Scientist: An arginine on a strand of the target, a cupin from Bacillota, hydrogen-bonds to a nanobody tyrosine in a site built mostly of loops.

The target sequence is: MSLSNIDETKIVTLPDGLYKNVQGQVLISPANGSDENVLRLFHIAQGGFSANHEHDFPHYIYVLEGEGTIELNHEKFPIRAGSYAFVPNNAQHQLVNTATTGQTLKFLCMVPVEGHKGFPE

The starting nanobody, our binder, is: QVQLQESGGGLVQAGGSLRLSCAASGSLSGVQGMGWYRQAPGKEREFVAAIINDGRTNYADSVKGRFTISRDNAKNTVYLQMNSLKPEDTAVYYCAVNGRNEPYLFYWGQGTQVTVSS

The predicted pose of the binder on its target:
Amino acid sequence: MSLSNIDETKIVTLPDGLYKNVQGQVLISPANGSDENVLRLFHIAQGGFSANHEHDFPHYIYVLEGEGTIELNHEKFPIRAGSYAFVPNNAQHQLVNTATTGQTLKFLCMVPVEGHKGFPE
Amino acid sequence: QVQLQESGGGLVQAGGSLRLSCAASGSLSGVQGMGWYRQAPGKEREFVAAIINDGRTNYADSVKGRFTISRDNAKNTVYLQMNSLKPEDTAVYYCAVNGRNEPYLFYWGQGTQVTVSS
Repeated sequence: MSLSNIDETKIVTLPDGLYKNVQGQVLISPANGSDENVLRLFHIAQGGFSANHEHDFPHYIYVLEGEGTIELNHEKFPIRAGSYAFVPNNAQHQLVNTATTGQTLKFLCMVPVEGHKGFPE
Repeated sequence: QVQLQESGGGLVQAGGSLRLSCAASGSLSGVQGMGWYRQAPGKEREFVAAIINDGRTNYADSVKGRFTISRDNAKNTVYLQMNSLKPEDTAVYYCAVNGRNEPYLFYWGQGTQVTVSS
């Protein structure tokens, strides 16, 4: 059993390249006893984006703050606070912060444990 | 294990061109992203260019219009055409790749030196 707050959770920075201006926090993982899924909080700063890719595991996404787009199988859709998405296996996807005000795009992302392999510490 | 073989570095005068290559081999299950990074003496490694499996590209602002990244998916090979080279492009250039199901696991080459003389 685990209870905490993002104020006490380590922030890691993803390397620029396939990602840009992305930080993440691991909220729930095998370290908390969750052996099937990992819950992450991502922060994409202005001008930033997640990787544009596809893979054999899904994403479960809920947007907490900000505005942007999500690309799903080469189509782009607007997202904002309250938006949610299921990204099935093998769907090409990318989240992009499109705000011009400096606001961060914040979203929760849950993946199965195999989808968290190699995440920065 | 995954192996990356870089080639094409060298010494060139300002305004010149070089073409870098990097082939990925080994136990990598499907290559998703391929890219180039560089590190000048006394500086942190910085992003140069990346290309994903559907051909879309990203470039650092400092190289846009001068560098072109491309890939041969059949050979898991990425290329960097560097034109209009400047002394500030002098660095060790590293190839980086990740697997389709490994979005956070980057495999790095050992680097190839590019030196641009004024």

Colleague: All structures and outcomes here are computed rather than measured, with each effect inferred by comparing predicted interfaces. Numbering runs sequentially along each chain, not by an antibody scheme. Each variant is made from, and compared with, the working design, the best binder so far.

Scientist: Start with N101I, Y104W and L105Q in CDR3. N101 hydrogen-bonds to target D56, and L105 rests on target K117 and G118. Y104 bonds to that arginine, R40, amid target L14, Y19, H116 and G118 through P120. Do these changes damage binding?

Colleague: They do; predicted binding suffers badly. No reliable pose emerges, so the new contacts are unknown, and no single change can be blamed.

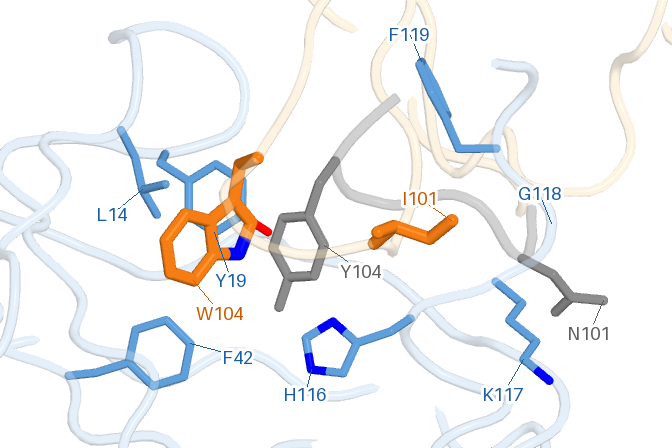
Binder changes Y104W and N101I, with old side chains gray and new ones orange, near target residues including Y19, F42 and F119 in blue. Throughout, dashed lines are the polar contacts of just the one model drawn; a bond that most other predictions lack is treated as absent in the text.

Scientist: N58 in CDR2 lies against target F49. With N58D, would the binder hold on more firmly?

Colleague: No, less firmly, by prediction. The aspartate leaves target F49 and only grazes K20. A charge probably suits that aromatic surface less than a neutral amide does.

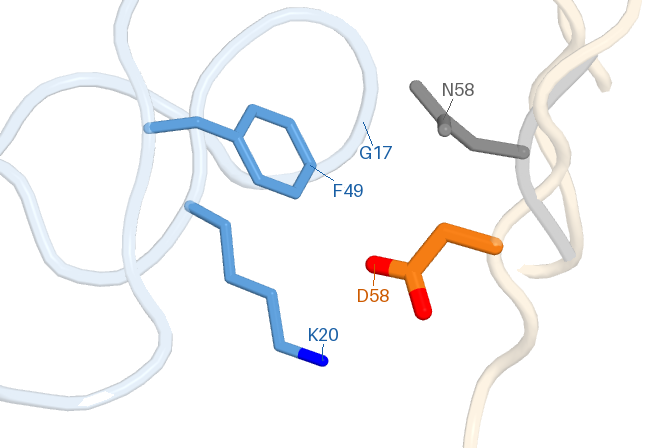
Binder change N58D beside target G17, K20 and F49.

Scientist: If L105I is made, where the leucine meets target K117 and G118, does binding suffer?

Colleague: No, predicted binding improves, and L105I enters the working design. Isoleucine keeps the same partners, although binder R100 loses target H55 and binder F106 loses target L18. Branching nearer the backbone may steady the loop.

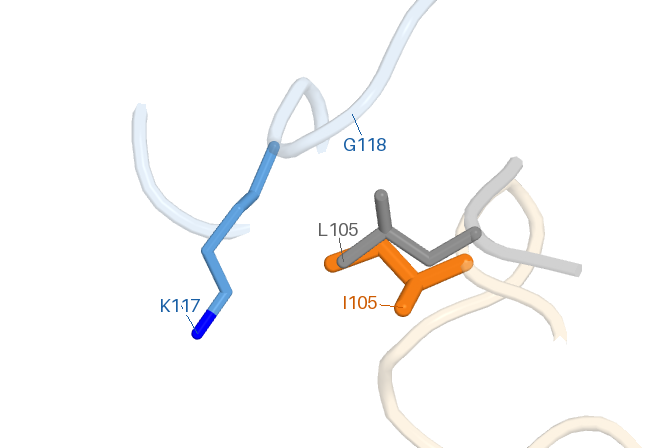
Binder change L105I beside target K117 and G118.

Scientist: N98 in CDR3 just brushes target L18. Is N98F an improvement or a regression?

Colleague: A large predicted regression. The ring does settle against target L18, so the contacts don't explain it. Its bulk may fit poorly among the surrounding binder residues.

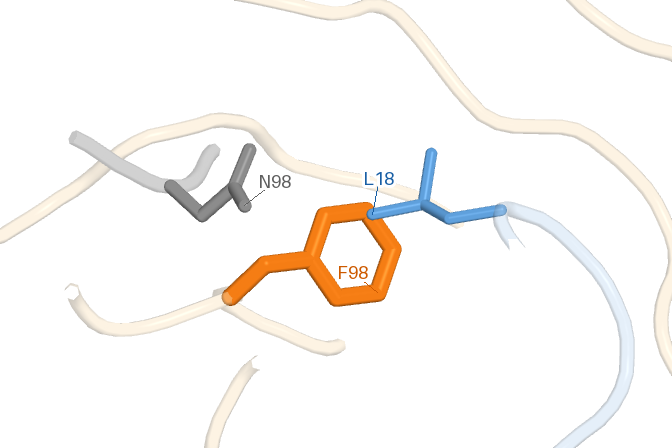
Binder change N98F beside target L18.

Scientist: G30 in CDR1 has no lasting contact with the target. Is binding better after G30S, or not?

Colleague: Not better; about unchanged in the prediction. Serine finds no partner either, which probably explains the indifference. The working design keeps glycine.

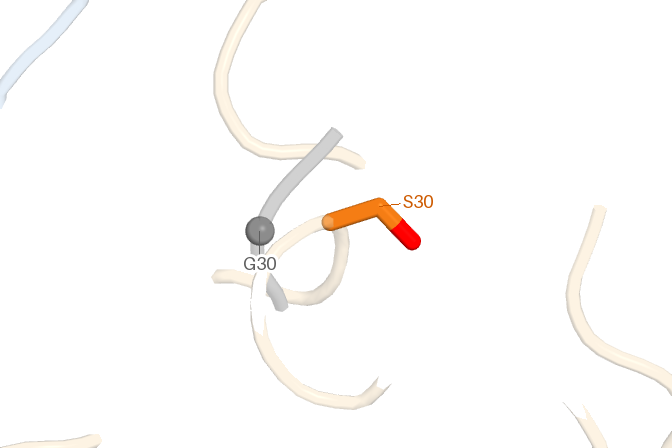
Binder change G30S, with no target residue near enough to draw.

Scientist: Take Q32Y, R100Y and N101S. Q32 in CDR1 touches target H53 and bonds to the E54 backbone. R100 forms salt bridges with target E54 and D56 and bonds to N90, while N101 holds target D56. Does the combination favour binding or disfavour it?

Colleague: It strongly disfavours predicted binding, leaving no trustworthy placement of the binder. Disrupting the polar network around this acidic loop is a plausible cause, though the changes can't be separated.

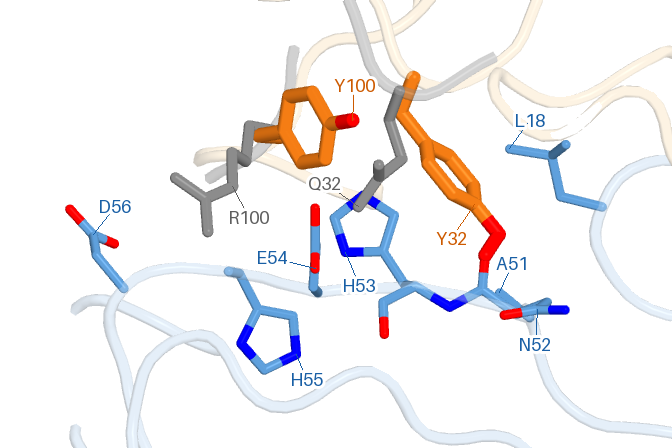
Binder changes Q32Y and R100Y near target H53, E54, H55 and D56.

Scientist: Assess whether R100Q with E102Y damages binding. R100 pairs with target E54 and D56, and its CDR3 neighbour E102 with target K117.

Colleague: It does; modelled binding suffers. Q100 lies against target E54 and H55, and Y102 against target K117, but the salt bridges are gone. Simple contact seems a poor substitute for matched charges.

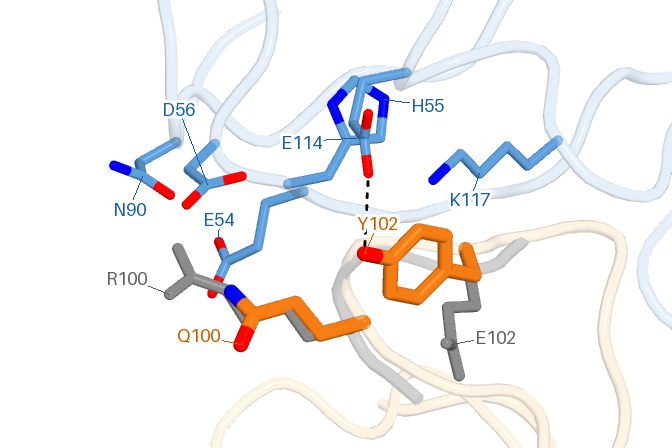
Binder changes R100Q and E102Y near target E54, D56 and K117.

Scientist: R56 in CDR2 forms a salt bridge with target E71, as E102 does with target K117, and Y104 bonds to target R40. Would R56N, E102N and Y104W give a firmer hold?

Colleague: No, a far weaker one is predicted. The asparagines only skim the target, and tryptophan keeps much of the packing but loses target R40 and H116. Binder R100 also loses its bridge to target E54, and binder I105 its packing. The damage may be cumulative.

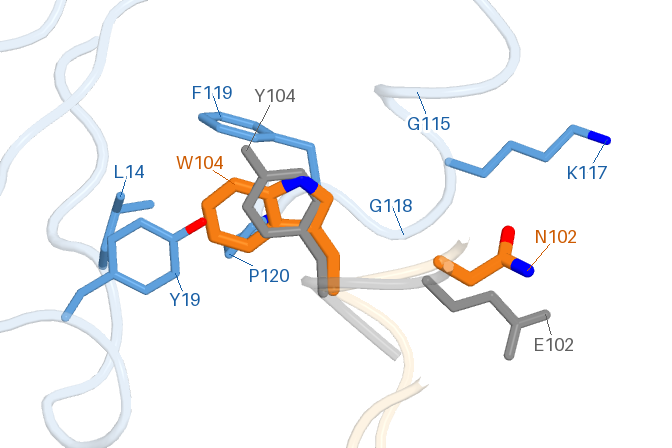
Binder changes Y104W and E102N near target Y19, K117 and F119.

Scientist: In CDR2, I52 rests on target N52, and R56 pairs with target E71. If I52L and R56S are made, does binding suffer?

Colleague: Yes, it is expected to suffer. Leucine still meets target N52, but serine hardly reaches that residue and has no bridge to E71. The missing charge pair is the likelier cause, though it isn't isolated.

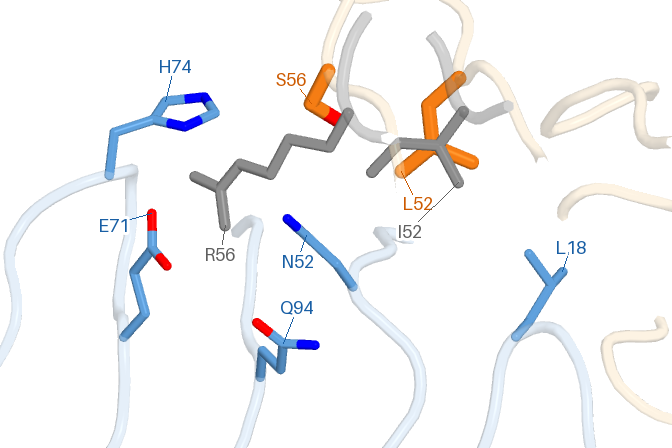
Binder changes R56S and I52L near target N52, E71 and H74.

Scientist: Y104 bonds to target R40 and nestles among Y19, H116 and G118 through P120. Is Y104V alone an improvement or a regression?

Colleague: A severe regression in computed binding. Valine retains target Y19 and G118 through P120 but loses R40 and H116, and new contacts elsewhere, with target G17 and L18, don't compensate. It probably lacks both the reach and the hydroxyl that suit this pocket.

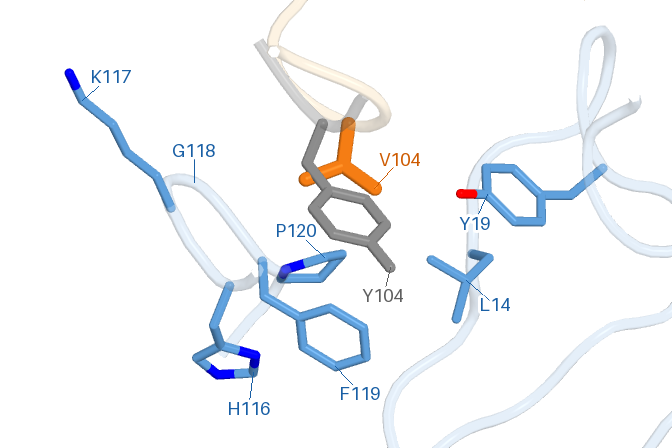
Binder change Y104V near target Y19, H116, F119 and P120.

Scientist: D54 in CDR2 lightly touches target N52 and H74. Is binding better after D54L?

Colleague: No, it's predicted to be worse, even though leucine packs against target H74 and Q92. These polar surroundings may prefer aspartate to a greasy side chain.

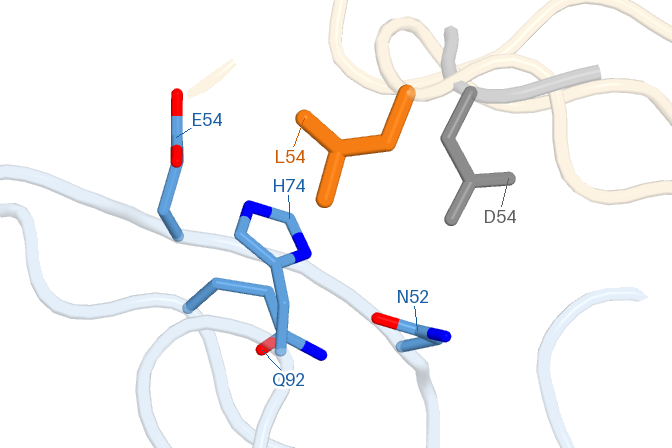
Binder change D54L near target N52, H74 and Q92.

Scientist: P103 in CDR3 sits against target H53 and F57, and R56 bridges to target E71. Does R56K with P103N favour binding or disfavour it?

Colleague: It heavily disfavours modelled binding, and the pose is too uncertain to read. Lysine preserves the charge, so I suspect the loss of proline's rigid ring, but either change could contribute.

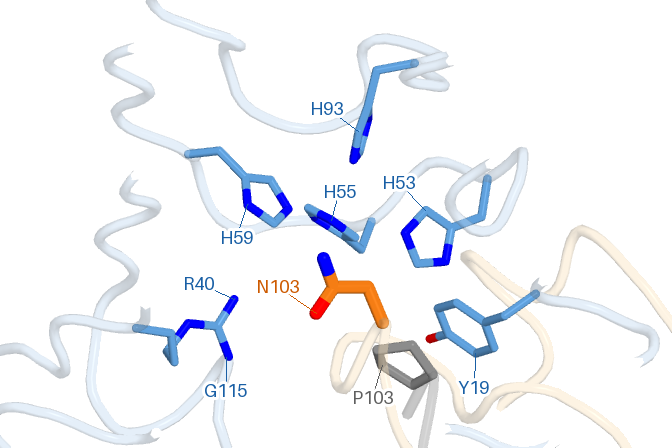
Binder change P103N near target Y19, R40, H53 and H55.

Scientist: Does P103E alone, replacing that ring against target H53 and F57, damage binding?

Colleague: It does; predicted binding weakens. Glutamate keeps target H53 and hydrogen-bonds to Y19 but leaves F57, and binder E102 loses its bridge to target K117. Despite added contacts with target G17 and Q94, the interface seems better served by proline's compact, nonpolar shape.

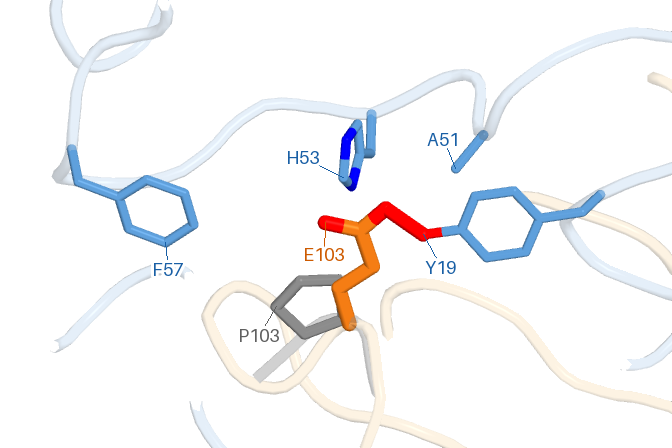
Binder change P103E near target Y19, H53 and F57.

Scientist: Q32 contacts target H53 and E54, N101 bonds to the side chain and backbone of target D56, and I105 covers target K117 and G118. Would Q32K, N101G and I105L grip more firmly?

Colleague: No, much less firmly in the prediction, with no dependable pose. Restoring leucine undoes an earlier gain, and glycine may loosen CDR3 while removing its side-chain bonds to target D56. Each change's share is unknown.

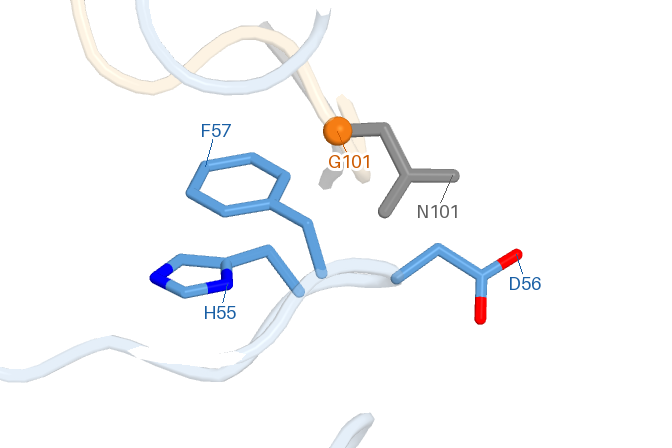
Binder change N101G near target H55, D56 and F57.

Scientist: R100 engages target E54, D56 and N90, and I105 lies on target K117 and G118. If R100S and I105H are made, does binding suffer?

Colleague: Yes, computed binding falls sharply. Serine merely grazes target E54 and H55, and histidine makes no stable contact. Among other shifts, binder E102 loses its bridge to target K117 and binder Y104 loses target H116. CDR3 may be losing support on both sides.

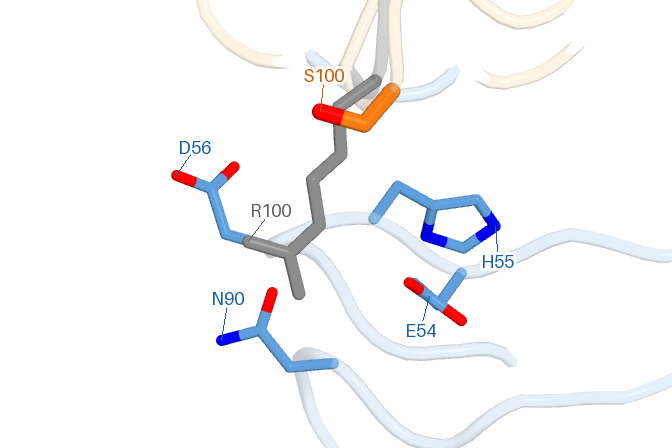
Binder change R100S near target E54, H55, D56 and N90.

Scientist: G33 in CDR1 has no consistent target partner, and I52 meets target N52. Is G33A with I52V an improvement or a regression?

Colleague: A predicted improvement, and both join the working design. Alanine reaches target L18, while valine eases away from target N52. Binder R56 gains a hydrogen bond to target H74, and binder F106 regains target L18. Adding a methyl here and trimming one there may seat the binder better, though neither earns the credit alone.

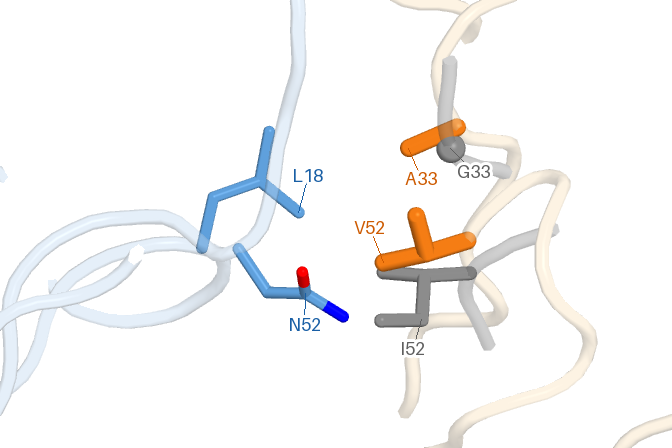
Binder changes I52V and G33A beside target L18 and N52.

Scientist: N98 now rests against target L18, while G30 still has no regular partner. Is binding better after G30S and N98F together, or not?

Colleague: Not better; it's predicted to be on par, so neither is kept. F98 contacts target L18 while binder A33 and F106 lose it, apparently an even trade. The earlier heavy penalty is absent, suggesting that the ring's effect depends on the rest of the binder.

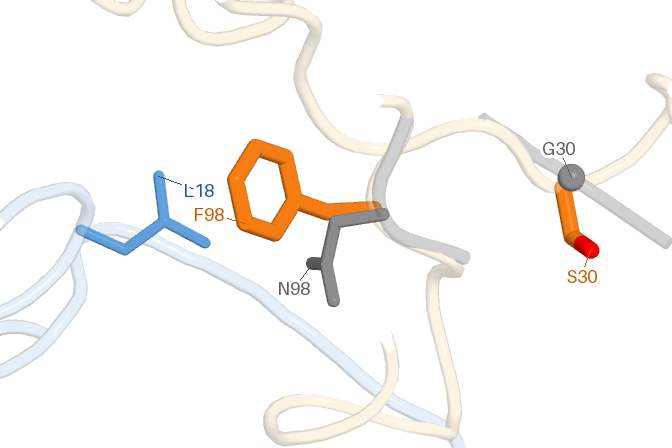
Binder changes N98F and G30S, shown with target L18.

Scientist: A33 lies on target L18, A50 in CDR2 brushes it, and Y104 fills the pocket by target R40 and Y19. Do A33L, A50G and Y104G favour binding or disfavour it?

Colleague: They disfavour predicted binding. L33 keeps target L18, G50 loses touch, and G104 gives up the pocket for a backbone-to-backbone hydrogen bond with target K117. Binder E102 also loses its salt bridge. Emptying the pocket probably hurts, yet the drop is smaller than with Y104V, perhaps because of that backbone bond or the accompanying changes.

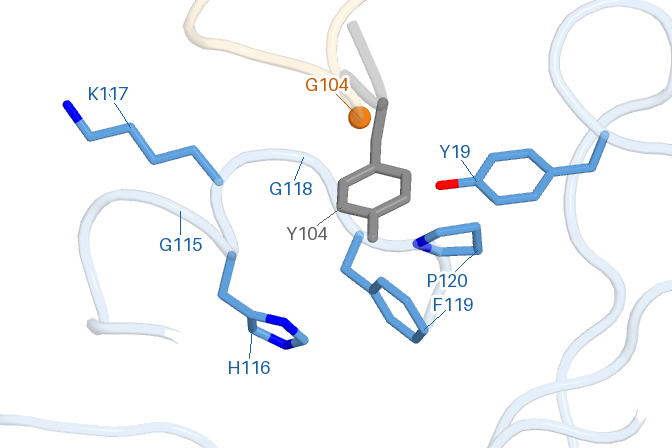
Binder change Y104G near target Y19, K117 and F119.

Scientist: Assess whether L28I, N98F and G99L damage binding. N98 touches target L18, while L28 in CDR1 and G99 in CDR3 have no persistent target contact.

Colleague: They don't; predicted binding improves, and all three are kept. F98 packs against target L18, and binder F106 moves from there to target P15. I28 and L99 still lack steady partners, so contacts alone don't explain the gain. They may shape the loops to accommodate the ring, but no variant isolates that.

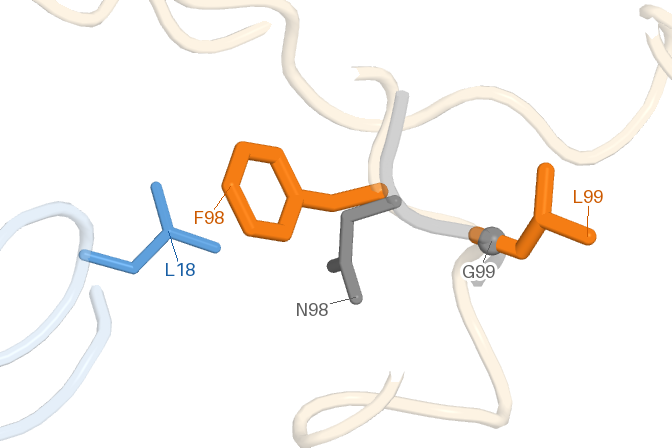
Binder changes N98F and G99L, shown with target L18.

Scientist: Which design comes out best overall?

Colleague: That one, carrying L28I, G33A, I52V, N98F, G99L and L105I. It is predicted to bind far better than the start, with a confidently modelled interface.

Its sequence is: QVQLQESGGGLVQAGGSLRLSCAASGSISGVQAMGWYRQAPGKEREFVAAIVNDGRTNYADSVKGRFTISRDNAKNTVYLQMNSLKPEDTAVYYCAVFLRNEPYIFYWGQGTQVTVSS

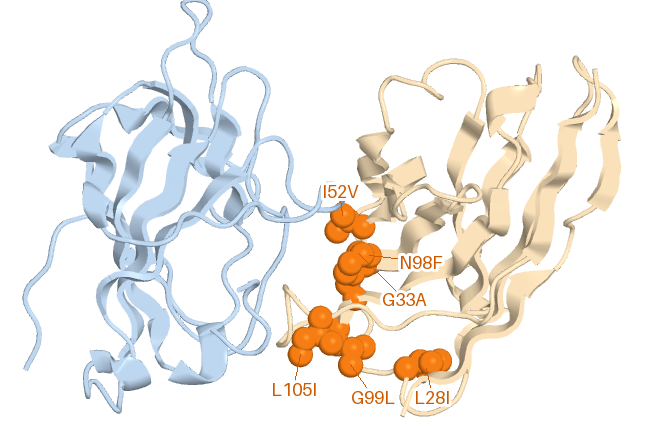
The whole final complex, with the target pale blue, the binder pale orange and side chains that differ from the start as orange spheres.

Scientist: So what does this target want from a binder?

Colleague: The predictions favour a CDR3 with tyrosine at 104, packing near target Y19 and bonding to R40, proline at 103 against target H53 and F57, and isoleucine at 105 over target K117 and G118. They also favour complementary polar groups, although that evidence comes from combined changes: binder R100 facing target E54 and D56, binder E102 facing target K117, binder R56 facing target E71, and the amides of binder Q32 and N101 bonding to the acidic loop.

Around target L18, they favour alanine at binder position 33, paired with valine at 52. Phenylalanine at 98 is part of a gain only alongside binder I28 and L99, so it needs judging in context. They argue against removing the salt bridges, placing an acid at binder position 58 or 103, putting leucine in the polar setting of 54, or giving up the tyrosine at 104.